# Tuning a minibinder against a peroxiredoxin

The target is a peroxiredoxin from Pseudomonadota.

Target sequence: MEQTTRLYQDLQRRSADDSGWAQIYDRFVARLTALEAGHSAPCVGTPFPDLKLPDHRGQYQSLAALRADRPMILSFVRGRWCPYCRGELDQWRDQMPALAAAGGRLVVVVGEVAGGADRIHALLGGDAIVLCDIDHGAALDLGLAHHAGADLLQSYRHAGLDLTDVYGTASGILPIPATFLIDSVGQVREAFVEPDFRIRADPKAMVTALTRL

Starting minibinder: SALAERIRARLEALIARYKAAGDEVKHAVARIVLRRLDLTSDGDLPRFQRNNARALGGPPEFGLSDIVEVLALR

Co-folded model of the target and the binder:
């Protein structure tokens, strides 16, 4: 049981038992909403830009090659440290058989260092592709990132979460969780981008949408 | 392109300044932006500038306005 698991359990307890976290989250989300965070992310009806990122084994992959004329679900997550990402990833794991039967592919993008991408791959199963966005650079380029701001960073540090250790950079940049359904020719057919990181796409609904392409 | 070279030069100057000042956060942000610039084609430069400026804009206490100003060059 790693420090990530203890941190996850602590964040869950604090979120459930401490209205102070809700206020911190609400202020953070209000700021991102006012800044129009996520508004320039790829939208339905446009081609999704190609990305080249290393997978969990360190081998560089491109989205175009991974798609290989198949539909793809592409999901950006903050990491296993985040309880909302853990919940979403559990649901993706549960949907992996239906996705495979539909001929689709799941690609997850994460910035965690120190084996984080490998652990997400192990959770999801061997079909999934996990790409490493080490400096949050792809998220930044796609309009899917933001600076966390002083209040949230301080609150995380107070709870024992140091994002520098999680991501390997002192930048304070976080990805916006986002999920895209990309058809076999690279066009975005569904896009779920929410500045409120507590709200996630529904994996079952995304797989259902994929079957109707 | 001439614009990408101007942005690079300004980012390199900021990186040197932040390193000398011991400003770990600004140094880390500027290095990430420079790395992404190096990976950006000329055709993608406007999108790069817009997306990074939005991501880094925000409360004054982080002091990222110098980087955001570099990204606003046209």
């Amino acid at each position: 049981m790693e420090q990530t698991t203890r941190l996850y359990q602590d964040l869950q307890r604090r979120s459930a038992d401490d209205s102070g976290w809700a206020q911190i989250y609400d202020r953070f989300v209000a700021r991102l909403t006012a800044l129009e965070a996520g508004h320039s992310a790829p939208c339905v009806g446009t081609p999704f830009p190609d990305l080249k990122l290393p997978d969990h084994r360190g081998q560089y992959q491109s989205l175009a090659a991974l798609r290989a004329d198949r539909p793809m679900i592409l999901s950006f997550v903050r990491g296993r440290w985040c309880p909302y990402c853990r919940g979403e990833l559990d649901q993706w794991r549960d949907q992996m058989p239906a996705l495979a039967a539909a001929g689709g592919r799941l690609v997850v993008v994460v910035g965690e260092v120190a084996g984080g991408a490998d652990r997400i791959h192990a959770l999801l199963g061997g079909d999934a592709i996990v790409l490493c966005d080490i400096d949050h650079g792809a998220a930044l380029d796609l309009g899917l990132a933001h600076h966390a701001g002083a209040d949230l960073l301080q609150s995380y540090r107070h709870a024992g979460l140091d994002l520098t250790d999680v991501y390997g950079t002192a930048s304070g940049i976080l990805p916006i969780p986002a999920t895209f359904l990309i058809d076999s020719v690279g066009q975005v057919r569904e896009a779920f981008v929410e500045p409120d990181f507590r709200i996630r796409a529904d994996p079952k609904a995304m797989v259902t949408a994929l079957t109707r392409l | 392109s001439a614009l990408a070279e101007r942005i690079r030069a300004r980012l390199e100057a900021l990186i040197a300044r932040y390193k000398a000042a011991g400003d770990e956060v600004k140094h880390a942000v500027a290095r990430i932006v420079l790395r992404r610039l190096d990976l950006t084609s000329d055709g993608d430069l406007p999108r790069f500038q817009r997306n990074n400026a939005r991501a880094l804009g925000g409360p004054p206490e982080f002091g990222l306005s110098d980087i955001v100003e570099v990204l606003a060059l046209r």

All structures and binding effects described here are predicted by computer, not measured in a lab.

## 1. Phenylalanine 48 to asparagine

Phe48, in the binder's third helix, only grazes the target's Asp141. With asparagine there, predicted binding is greatly reduced, and no reliable bound structure emerges. So slight a contact hardly explains the loss; the ring may instead support the binder's own fold.

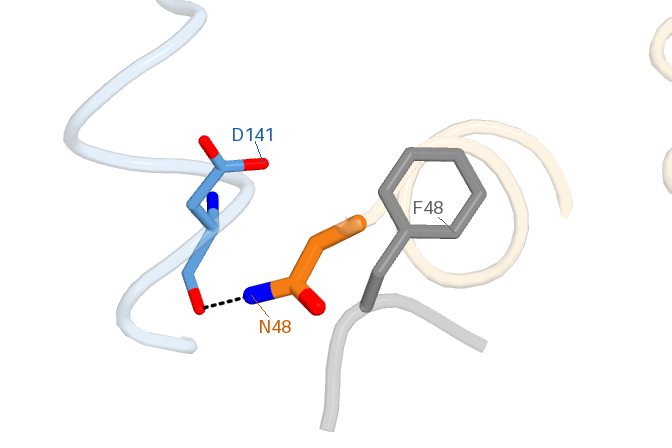
Phenylalanine 48 (gray, the old side chain) to asparagine (orange, the new one), with the target's Asp141 in blue. These views use one predicted model apiece and draw its polar contacts as dashes; a bond that most other predictions lack is treated as absent in the text.

## 2. Alanine 28 to lysine

In the binder's second helix, Ala28 rests against Ala170 and Ser171 in a target loop. Lysine is predicted to be very harmful. The mutant cannot be placed with confidence, probably because a long, charged side chain does not fit where a methyl group sits.

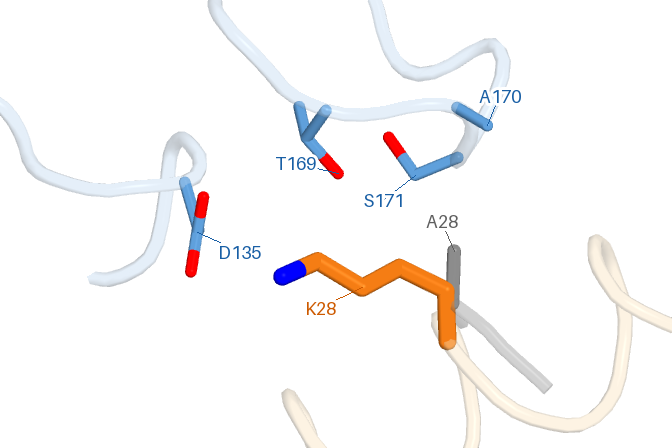
Alanine 28 to lysine, with target residues Asp135, Thr169, Ala170 and Ser171.

## 3. Arginine 36 to proline

The binder's Arg36, also in helix 2, forms a salt bridge with target Asp141 and lies against target Gly137, hydrogen bonding to its backbone. The predicted effect of proline is strongly negative, leaving no convincing complex. Proline removes the charge pairing and probably distorts the helix too.

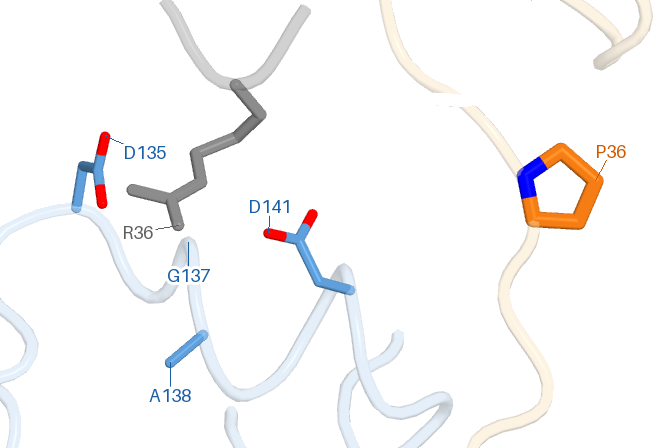
Arginine 36 to proline, overlaid on the earlier pose, with target Gly137 and Asp141.

## 4. Asparagine 51 to tyrosine

From binder helix 3, Asn51 hydrogen bonds to the target's Ser40 and Asp141 backbone, while touching Asp141 and Gly143. The tyrosine mutant is far inferior by the score. Its placement is uncertain, and a bulky ring seems unlikely to reproduce those close polar contacts.

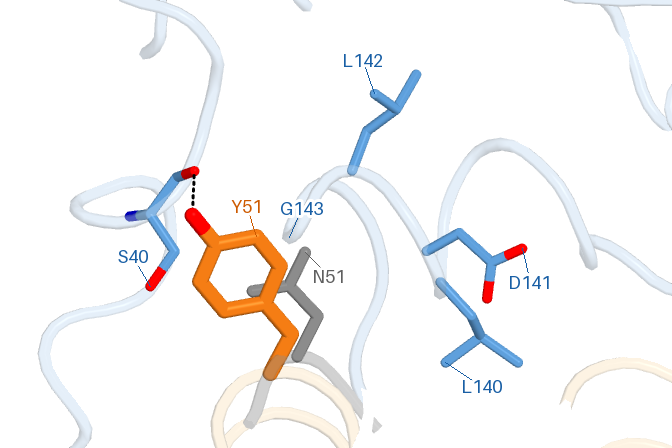
Asparagine 51 to tyrosine, with target Ser40, Asp141 and Gly143.

## 5. Valine 29 to tyrosine

Val29, on binder helix 2, sits against the target's Ser171. Predicted binding is sharply reduced with tyrosine. No dependable binding mode appears, which suggests too little room for an aromatic ring.

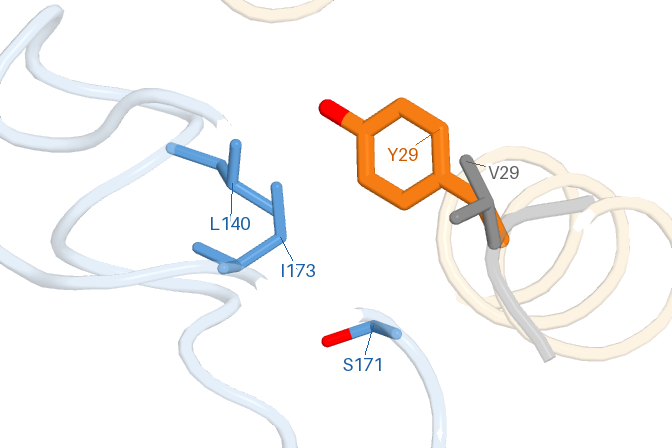
Valine 29 to tyrosine, with target Leu140, Ser171 and Ile173.

## 6. Alanine 55 to histidine

Ala55, in binder helix 3, makes a backbone-to-backbone hydrogen bond with His147 on a target strand. Histidine is predicted to be highly harmful, and the complex becomes uncertain. The bond requires the main chains to approach closely, and a larger side chain may hold them apart.

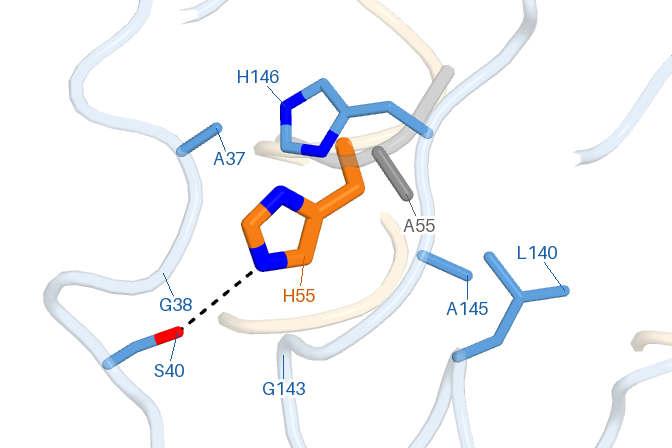
Alanine 55 to histidine, with target Ser40, Leu140, Ala145 and His146.

## 7. Asparagine 51 to aspartate

This change swaps an amide for a carboxylate where the binder hydrogen bonds to target Ser40 and the Asp141 backbone. The predicted effect is strongly negative, with no trustworthy pose. Aspartate has nearly the same shape, so chemistry is the likely cause: its side chain cannot donate a hydrogen bond, and it brings negative charge near Asp141.

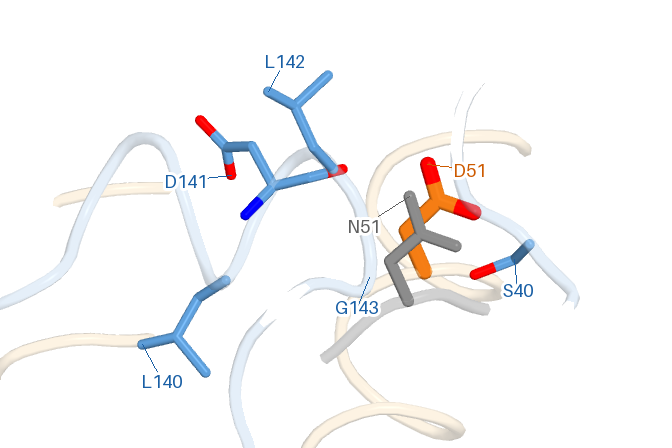
Asparagine 51 to aspartate, with target Ser40, Asp141 and Gly143.

## 8. Arginine 47 to methionine

Arg47, in binder helix 3, just brushes the target's Pro49 and Asp141. With methionine, predicted binding is improved, and this mutant replaces the starting design as the template for further changes. Met47 makes no consistent contact with the target, so the interface does not explain the gain.

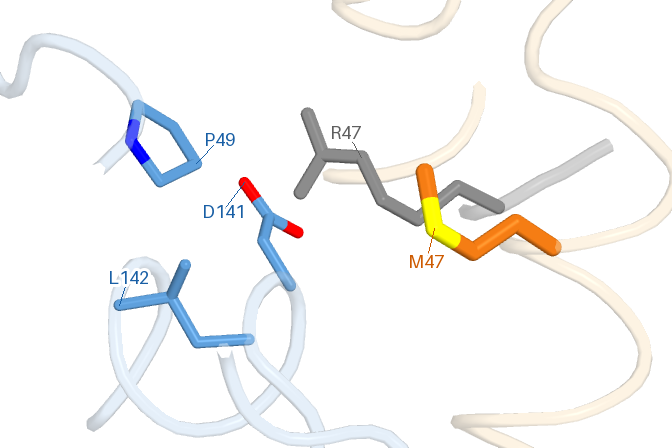
Arginine 47 to methionine, with target Pro49, Asp141 and Leu142.

## 9. Asparagine 51 to methionine

In the template, Asn51 still hydrogen bonds to target Ser40 and the Asp141 backbone, and touches Gly143. Methionine is far inferior by the score and yields no reliable complex. Like tyrosine and aspartate, it lacks the compact amide, both donor and acceptor, that this site appears to need.

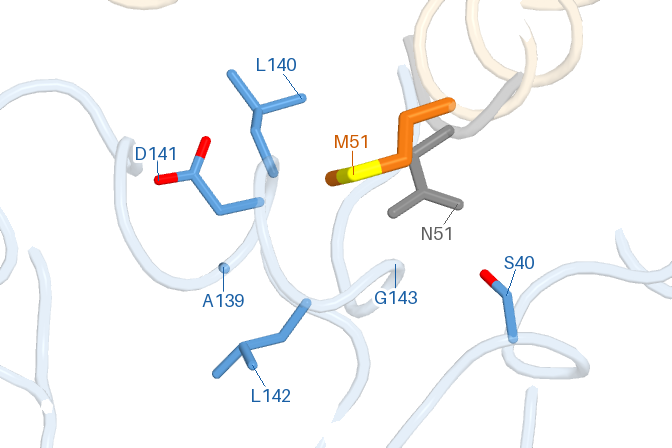
Asparagine 51 to methionine, overlaid on the template's pose, with target Ser40, Asp141 and Gly143.

## 10. Glycine 58 to proline

Gly58, in the binder loop after helix 3, lightly touches Arg31 and Leu35 on a target helix. Predicted binding is greatly reduced by proline. Pro58 grazes only Leu35, and binder Arg54 loses its salt bridge to target Glu36. Proline's rigid ring may deny the loop a shape that glycine allows.

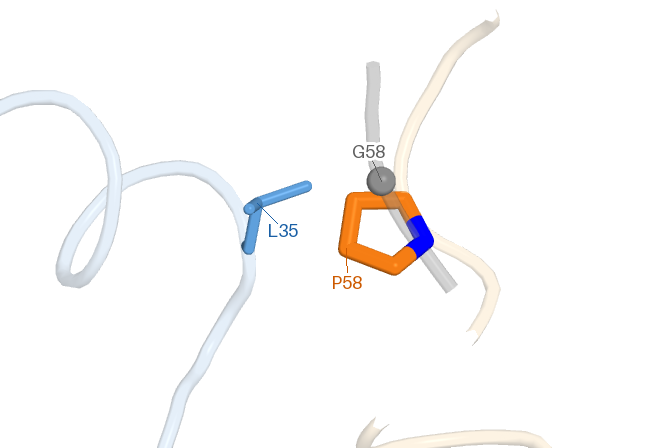
Glycine 58 to proline, with the old binder overlaid on the new pose beside target Leu35.

## 11. Glycine 57 to alanine

The neighboring binder residue, Gly57, skims the target's Arg31, Leu35 and His146. Alanine is predicted to be helpful and joins Met47 in the template. Ala57 settles against Leu35, a small hydrophobic contact that plausibly accounts for the gain. The salt bridge from binder Arg54 to target Glu36 disappears here too, so its loss alone is unlikely to explain the previous mutant.

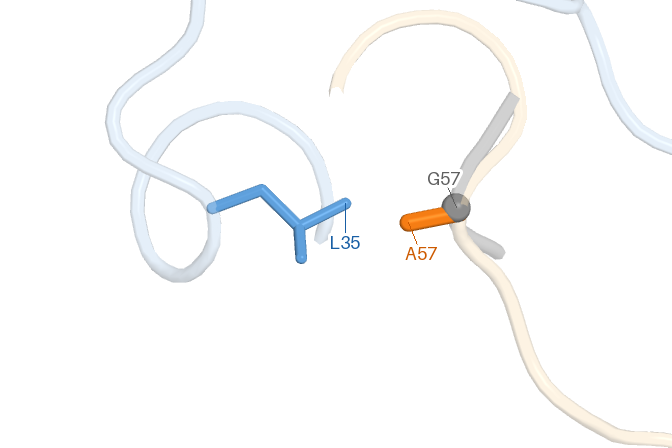
Glycine 57 to alanine, with target Leu35.

## 12. Valine 29 to asparagine

Here a polar residue of similar size replaces the binder valine that meets target Ser171. The predicted effect is strongly negative. Asn29 keeps that contact and even adds a hydrogen bond to the Ser171 backbone, but this may not repay the cost of stripping water from an amide. Together with the tyrosine result, this suggests a need for something compact and nonpolar.

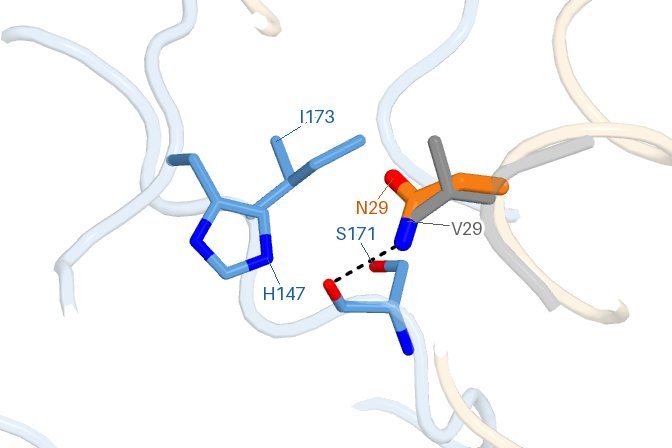
Valine 29 to asparagine, with target His147, Ser171 and Ile173.

## 13. Arginine 36 to leucine

The template's Arg36 lies against target Gly137 and pairs with Asp141. Leucine is predicted to be very harmful. It touches the target's Gly137 and Leu140 but cannot form the salt bridge. Since leucine, unlike proline, suits a helix, the missing charge is the likeliest problem shared by both mutants.

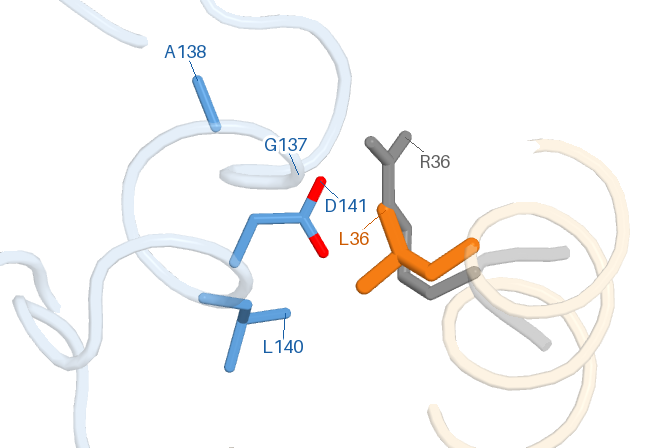
Arginine 36 to leucine, with target Gly137, Ala138, Leu140 and Asp141.

## 14. Glutamate 24 to phenylalanine

Glu24, in binder helix 2, makes only glancing contact with target Ala170 in the template. Phenylalanine is far inferior by the score. It touches Ala170 just as lightly, so the contacts leave this result unexplained.

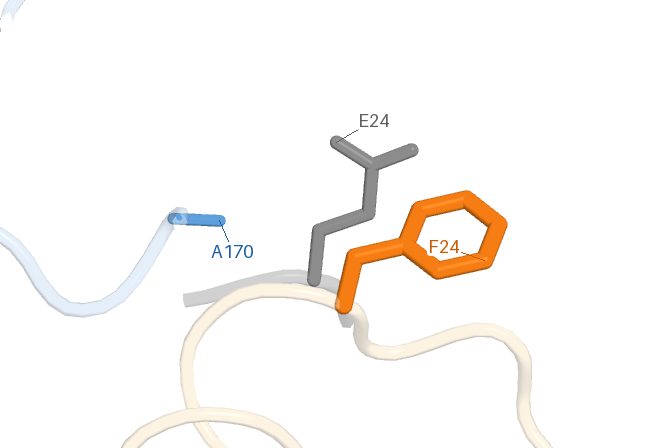
Glutamate 24 to phenylalanine, with target Ala170.

## 15. Valine 25 to glutamate

Next along the binder helix, Val25 brushes the target's His147, Ala170 and Ser171. With glutamate, predicted binding is severely reduced, and the binder has no well-defined position on the target. A charge may be costly in a spot that binding partly shields from water.

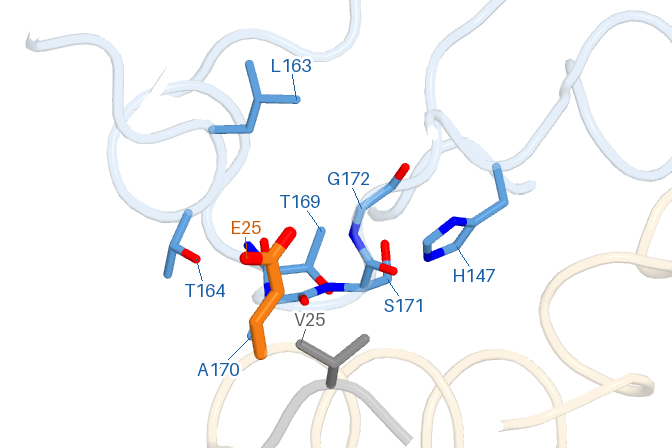
Valine 25 to glutamate, overlaid on the template's pose, with target His147, Ala170 and Ser171.

## 16. Alanine 55 to leucine

This change puts a larger hydrophobic side chain on the binder residue whose backbone bonds to target His147. Its predicted effect is strongly negative, and no credible complex results. Leucine and histidine differ in chemistry but fare alike, which points to size as the limit.

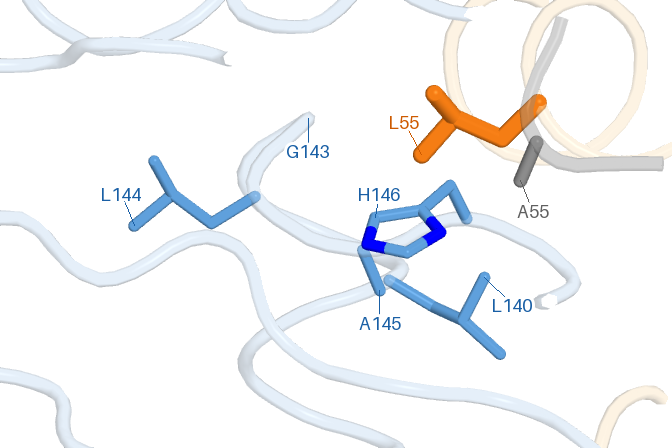
Alanine 55 to leucine, with target Leu140, Gly143, Ala145 and His146.

## 17. Phenylalanine 62 to asparagine

Phe62, in the binder loop before helix 4, leans on target Arg31 and Gly149 in the template. The asparagine mutant is superior by the score, and the change is kept. Asn62 still touches Gly149 and now hydrogen bonds to the backbone of target Ala150. A small amide probably complements this loop's main chain better than a nonpolar ring does.

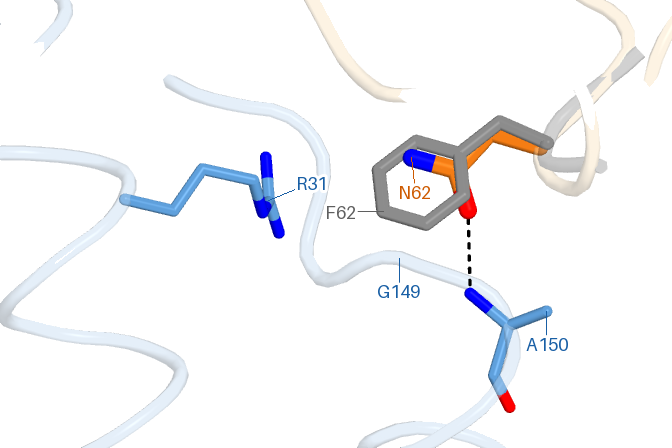
Phenylalanine 62 to asparagine, with target Arg31, Gly149 and Ala150.

## 18. Aspartate 38 to glutamate

Asp38, in binder helix 2, has no persistent contact with the target. Predicted binding is essentially unchanged with glutamate, so the template keeps aspartate. Glu38 carries the same charge and likewise finds no steady partner, which probably explains the tie. Binder Arg54 loses a backbone hydrogen bond to target His146 at no evident cost.

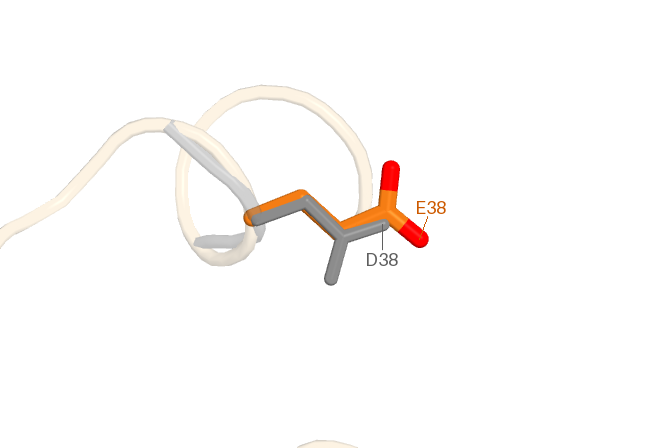
Aspartate 38 to glutamate, with no target residue near enough to draw.

## The final design

The best design carries three changes: arginine 47 to methionine, glycine 57 to alanine and phenylalanine 62 to asparagine. Its predicted binding is greatly improved over the start, and its interface is modelled with confidence.

Final sequence: SALAERIRARLEALIARYKAAGDEVKHAVARIVLRRLDLTSDGDLPMFQRNNARALAGPPENGLSDIVEVLALR

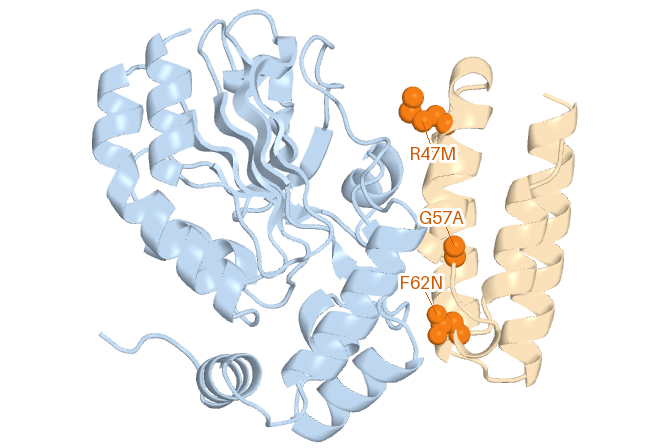
The final complex, with the target in pale blue, the binder in pale orange and the changed side chains as orange spheres.

## What this target wants from a binder

On binder helix 2, the predictions favor compact nonpolar residues facing the target's Ala170 and Ser171 loop, namely Ala28 and Val29, and a positive Arg36 opposite target Asp141. The binder's Ile32 and Arg35 meet target Asp135, through packing and a salt bridge respectively, though neither is varied here.

On helix 3, they favor the amide of Asn51 for target Ser40 and the Asp141 backbone, and a small Ala55 whose backbone can reach target His147. In the following binder loop, they prefer Ala57 against target Leu35 and Asn62 bonded to the backbone of target Ala150. Two untested binder residues complete the interface: Arg54, which hydrogen bonds to target Leu35 and His146, and Leu64, which rests on target His147. Binder Met47 is favored for reasons the contacts do not reveal.

The predictions argue against bulk at binder positions 28, 29 and 55, a polar residue at 29, replacing Asn51 or Arg36, and proline at 58. They also disfavor phenylalanine at 24, glutamate at 25 and asparagine at 48, so a residue that hardly meets the target is not necessarily free to change.